Researcher: The target is a cell wall hydrolase SleB domain-containing protein: MTEAILCLAIAIYNESKGEPTKGQYAVAEVIHNRSNHNDYPDSYCGVVKQRGQFSWYKGSQSLKPPKHENKAWDESLKVAKNFSTKKTNYTKGSLYFNHQRLGVRFGKTLKCKIGNHVFF

The starting design is a 67-residue minibinder: DEEIRERVYRNFPNVTAEDLERLVRLAEEAGMPDAARELRAAEGNNKRALDIYVRVMKRRGESPFLR

How does it sit?

Modeller: Every structure and outcome here is computed, and none is measured. The binder's first helix lies against target Q50 and R51, while binder F12, V15, D19 and Y53 gather around target F106. The binder's tail runs past target G52 and Q53 and ends in R67, which forms a salt bridge with target E15.

Researcher: What do D1→Q and I4→H do at the binder's N-terminus?

Modeller: Computed binding drops sharply, leaving no reliable pose. In the start, D1 pairs with target R51 and I4 rests against it. Losing either the charge or the hydrophobic contact could be responsible.

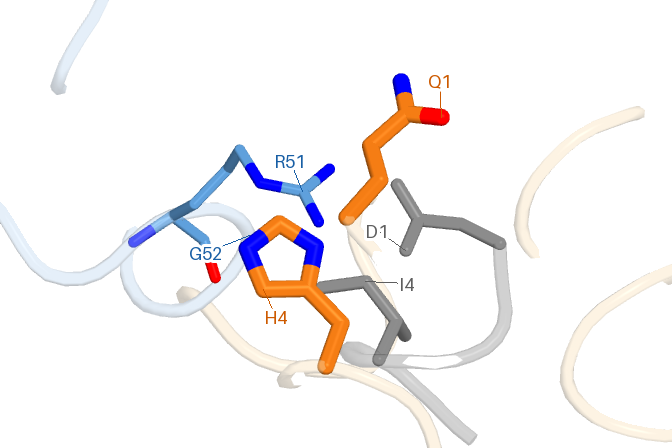
D1→Q and I4→H overlaid on the earlier pose near target R51 and G52, with old side chains gray, new ones orange and target residues blue. Each close-up shows one of several predicted models, with close polar atoms joined by dashes; a bond that most other predictions lack is treated as absent in the text.

Researcher: And N11→W with R67→H?

Modeller: This candidate underperforms badly in silico and cannot be placed with confidence. N11 hydrogen-bonds to target Y96, where tryptophan may be too bulky, and a short, mostly neutral histidine is unlikely to keep R67's salt bridge. Their effects cannot be separated.

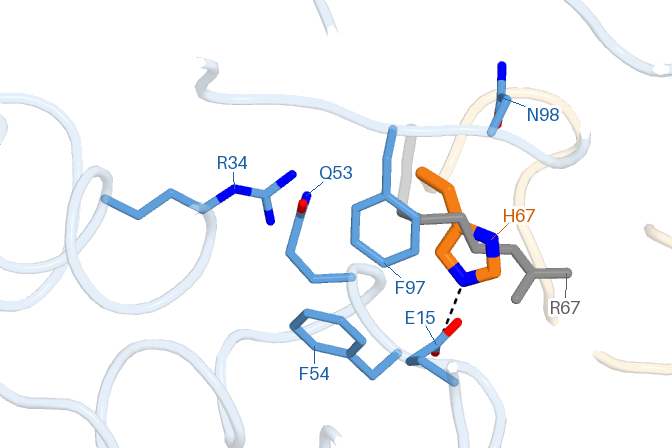
R67→H near target E15, R34 and F97.

Researcher: What about R67→E alone?

Modeller: It is predicted to destabilize the complex severely, again without a dependable pose. Glutamate would put a negative charge beside target E15, probably turning attraction into repulsion.

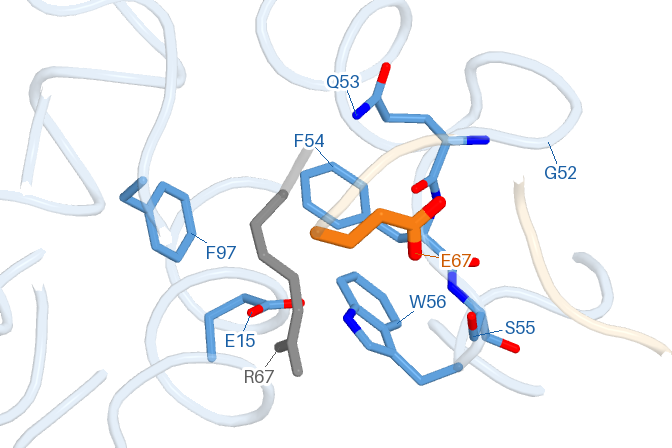
R67→E overlaid on the earlier pose near target E15, F54 and F97.

Researcher: How do R7→I and L66→V fare?

Modeller: Computed binding falls steeply, and the placement becomes uncertain. Isoleucine cannot make R7's side-chain hydrogen bond to the target R51 backbone. Valine has less reach than L66, which touches target Y96, R105, F106 and F120. Either could matter.

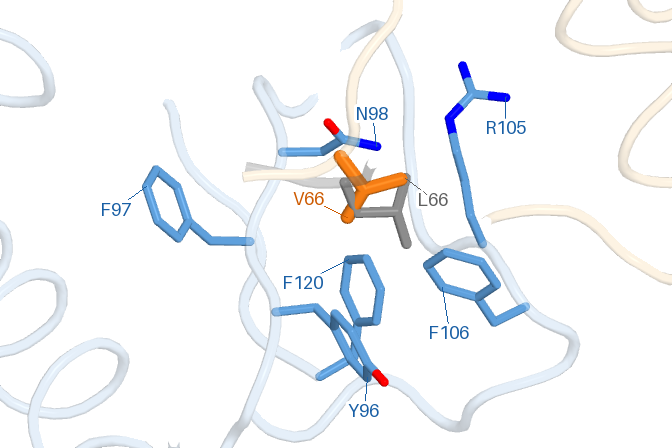
L66→V near target Y96, F106 and F120.

Researcher: What happens with F65→L, in the tail?

Modeller: It outperforms the start in silico and becomes the incumbent. Phenylalanine contacts target G52 and Q53, whereas leucine keeps only Q53. Elsewhere, binder D19 gains a hydrogen bond to the target R105 backbone, and R22 shifts from R105 toward G103 and V104, though N11 loses its bond to Y96. The smaller side chain may let the binder settle differently.

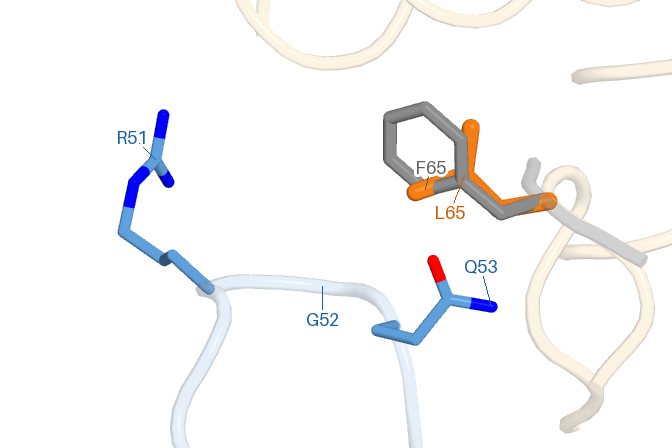
F65→L near target R51, G52 and Q53.

Researcher: With L65 in place, what about N11→D and R67→K?

Modeller: Computed binding holds about level, so the incumbent stays. D11 keeps the backbone hydrogen bond to target K108. Lysine, also long and positive, preserves the salt bridge to target E15 and adds contact with F54.

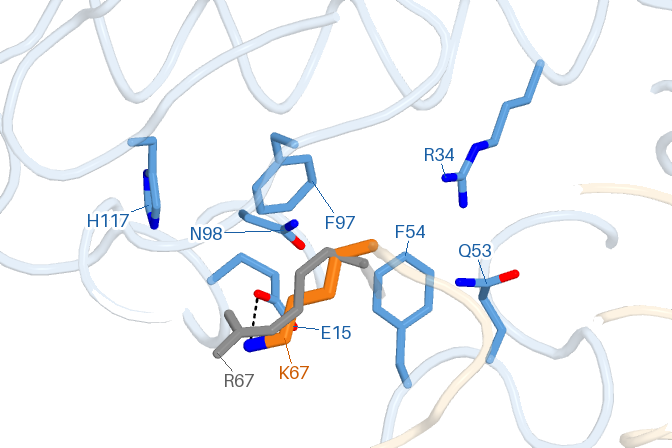
R67→K near target E15, F54 and F97.

Researcher: And N14→E together with R22→N?

Modeller: The pair is predicted to stabilize the complex, giving a new incumbent. Loop position 14 only grazes the target, before and after. On the second helix, R22 leans against target G103 and V104, while N22 hydrogen-bonds to the G103 backbone. Binder R25 also gains bonds to the backbone of target R101 and L102. Removing a positive charge beside this arginine-rich stretch may help, but neither mutation is tested alone.

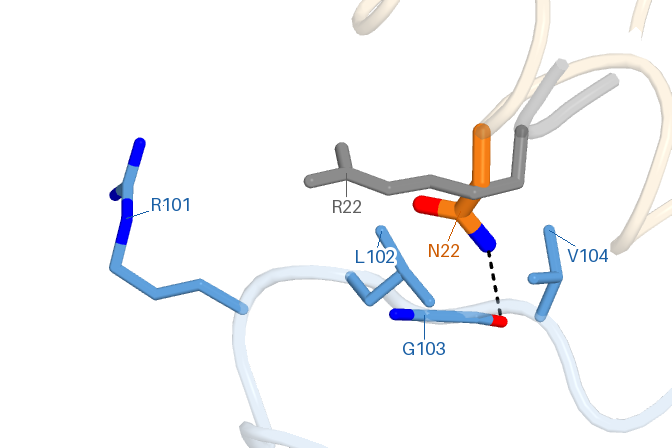
R22→N near target R101, L102, G103 and V104.

Researcher: Carrying both forward, what do N11→Q and A49→I do?

Modeller: Computed binding goes far down. Q11 keeps the backbone bond to target K108 and adds contact with Y96, but binder F12 loses Y96 and L66 loses target F106. Position 49, in the fourth helix, has no stable target contact either way, so any effect of isoleucine is presumably indirect.

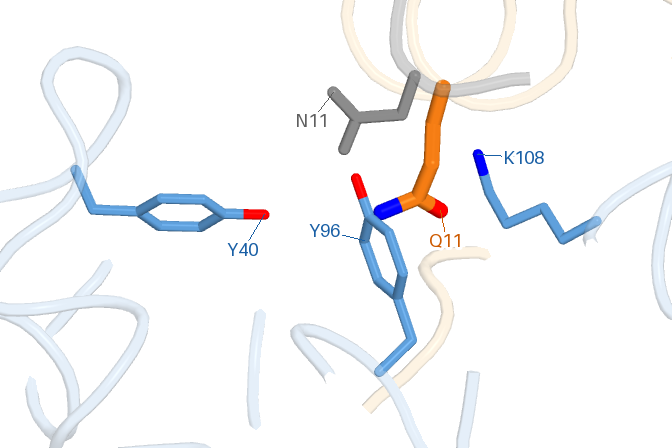
N11→Q near target Y40, Y96 and K108.

Researcher: How about L66→F with R67→Q?

Modeller: The candidate roughly ties the incumbent in silico. Q67 gives up the salt bridge but retains backbone bonds to target R34 and F97. F66 keeps leucine's contacts with target F106 and F120 and adds Y96, L102, V104 and R105, which may offset the missing charge.

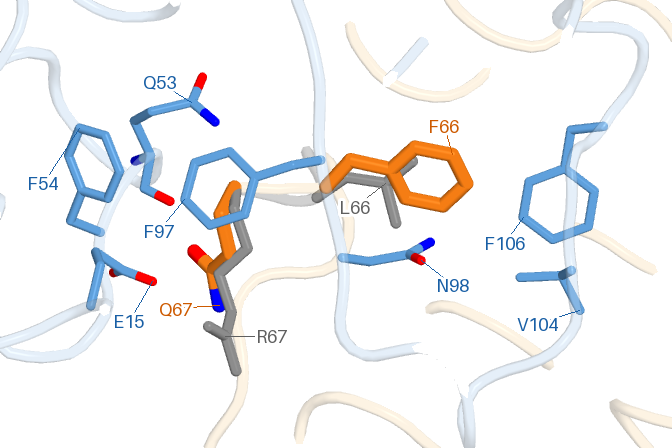
L66→F and R67→Q near target E15, F97, V104 and F106.

Researcher: And N11→Q with L66→F?

Modeller: Predicted stability barely moves, and the incumbent stands. Q11 lies against target Y96 and K108, and F66 again spreads more widely than leucine. However, binder F12 loses Y96, and R7 and S63 lose hydrogen bonds to target Q53, so the gains and losses may cancel.

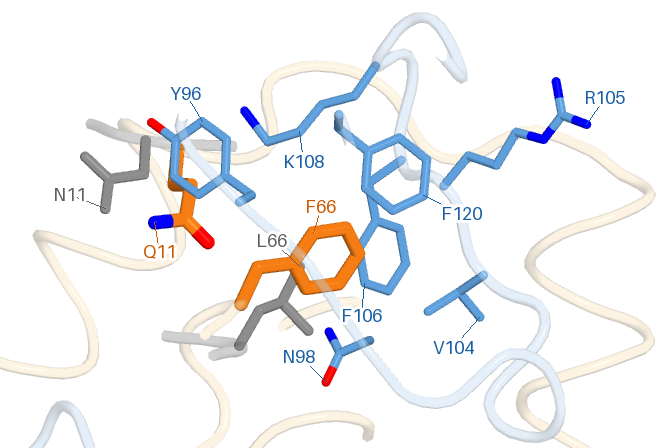
L66→F and N11→Q near target Y96, F106, K108 and F120.

Researcher: What if N11→Q is paired with R67→Q?

Modeller: That is predicted to destabilize the complex greatly. Q11 touches target Y96, the salt bridge to E15 disappears, and binder L66 slips off target F106. Each glutamine is tolerated alongside F66, which suggests the larger ring cushions changes that leucine cannot.

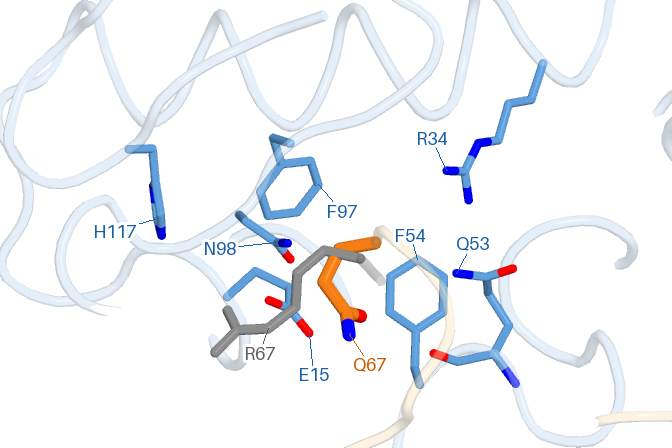
R67→Q near target E15, R34, F54 and F97.

Researcher: What comes of L65→F and L66→F?

Modeller: They underperform the incumbent in silico. F66 makes its broad contacts, but F65 has no lasting hold on the target, whereas L65 rests on target Q53. Binder R7 also loses its bond to Q53.

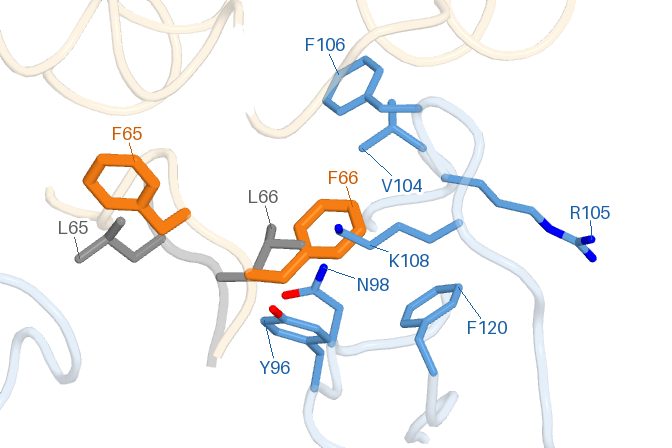
L66→F and L65→F near target Y96, V104, F106 and F120.

Researcher: And L66→F by itself?

Modeller: Computed binding is essentially unchanged. The ring reaches more of the target than leucine, including Y96, but binder F12 loses Y96, so extra contact need not mean a net gain. This comparison points to F65 as the cost in the preceding candidate.

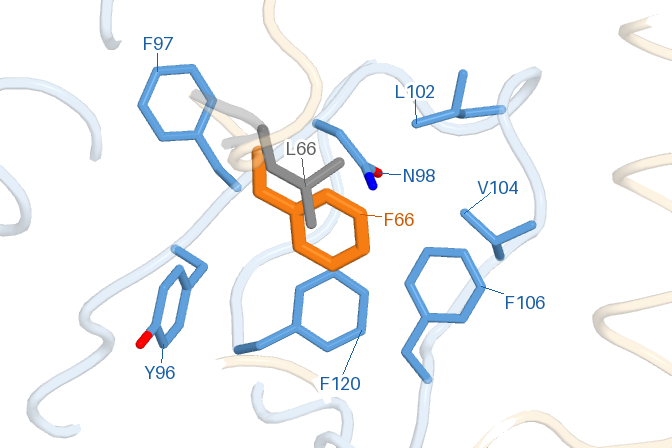
L66→F near target Y96, L102, F106 and F120.

Researcher: What about L65→F with R67→Q?

Modeller: Computed binding goes down. F65 touches target G52 as well as Q53, but Q67 lacks the salt bridge and the backbone bond to target F97. Binder R7 and L66 also lose hydrogen bonds to target Q53. Both mutations may contribute.

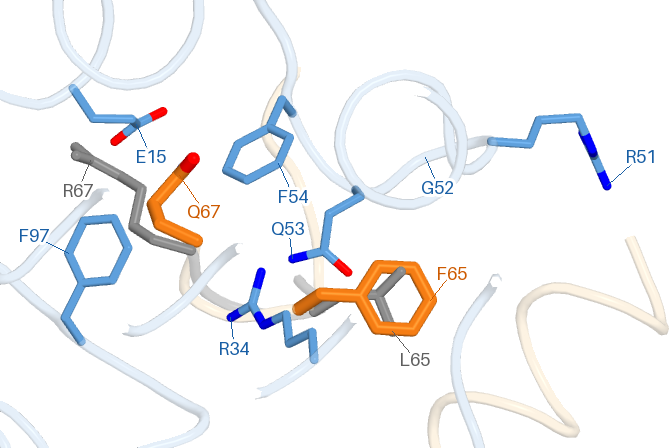
R67→Q and L65→F near target E15, G52, Q53 and F97.

Researcher: And R67→K on its own?

Modeller: It performs on a par with the incumbent in silico and is not adopted. Like arginine, lysine pairs with target E15 and lies against F97, with its backbone bonded to R34 and F97. Either positive side chain seems to serve.

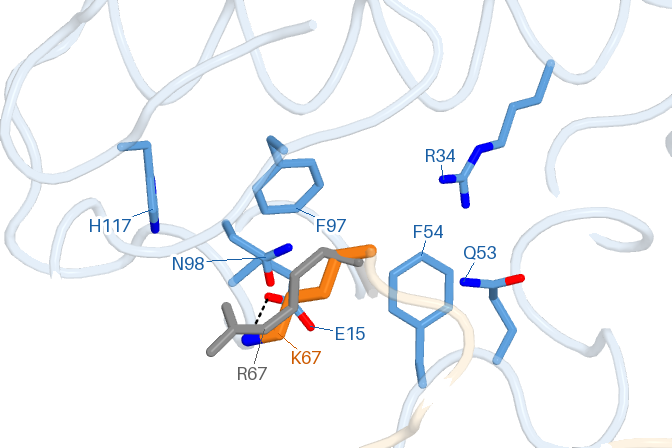
R67→K near target E15, R34, F54 and F97.

Researcher: How do F12→Y and N22→Q fare?

Modeller: They underperform by a wide margin in silico. F12 contacts target Y96, F106 and K108, but tyrosine keeps only F106, perhaps because its hydroxyl fits poorly. The longer Q22 loses the bond to the target G103 backbone, and binder D19 and R25 each lose a hydrogen bond nearby. The blame cannot be assigned to one mutation.

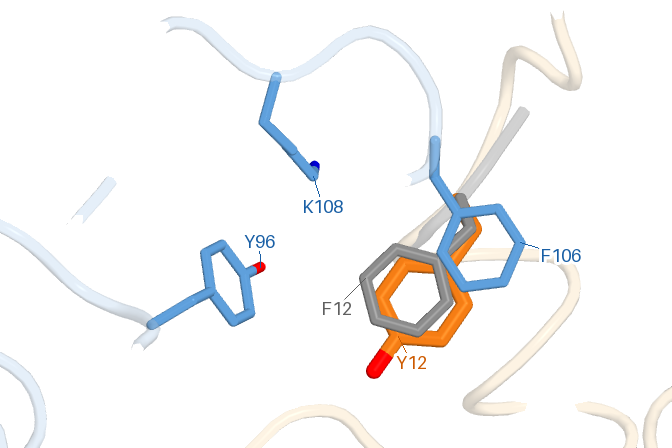
F12→Y near target Y96, F106 and K108.

Researcher: Which design is best overall?

Modeller: The incumbent carrying F65→L, N14→E and R22→N, which far outperforms the start in silico and has a confidently predicted interface: DEEIRERVYRNFPEVTAEDLENLVRLAEEAGMPDAARELRAAEGNNKRALDIYVRVMKRRGESPLLR

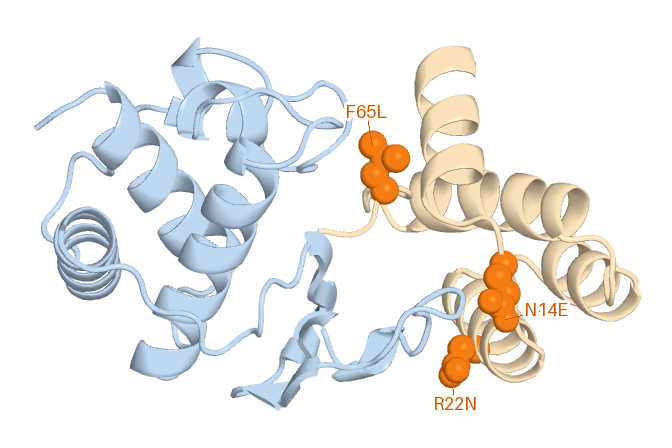
The final complex, with the target pale blue, the binder pale orange and side chains that differ from the start as orange spheres.

Researcher: So what does this target want from a binder?

Modeller: The predictions favor hydrophobic cover around target F106, supplied by binder F12, V15, L50, Y53 and leucine or phenylalanine at 66. They favor leucine over phenylalanine at 65, and arginine or lysine at 67, facing target E15. Glutamine at 67 holds level only alongside F66, and glutamate there is best avoided.

Polar contacts complete the modelled interface. Binder D19, N22 and R25 hydrogen-bond to the target backbone from R101 to F106, D1 and E3 pair with target R51, and R7 bonds to R51 and Q53. The predictions also caution against tyrosine at 12, glutamine at 22, valine at 66, tryptophan at 11 and replacing D1, I4 or R7, although that evidence comes only from paired mutations.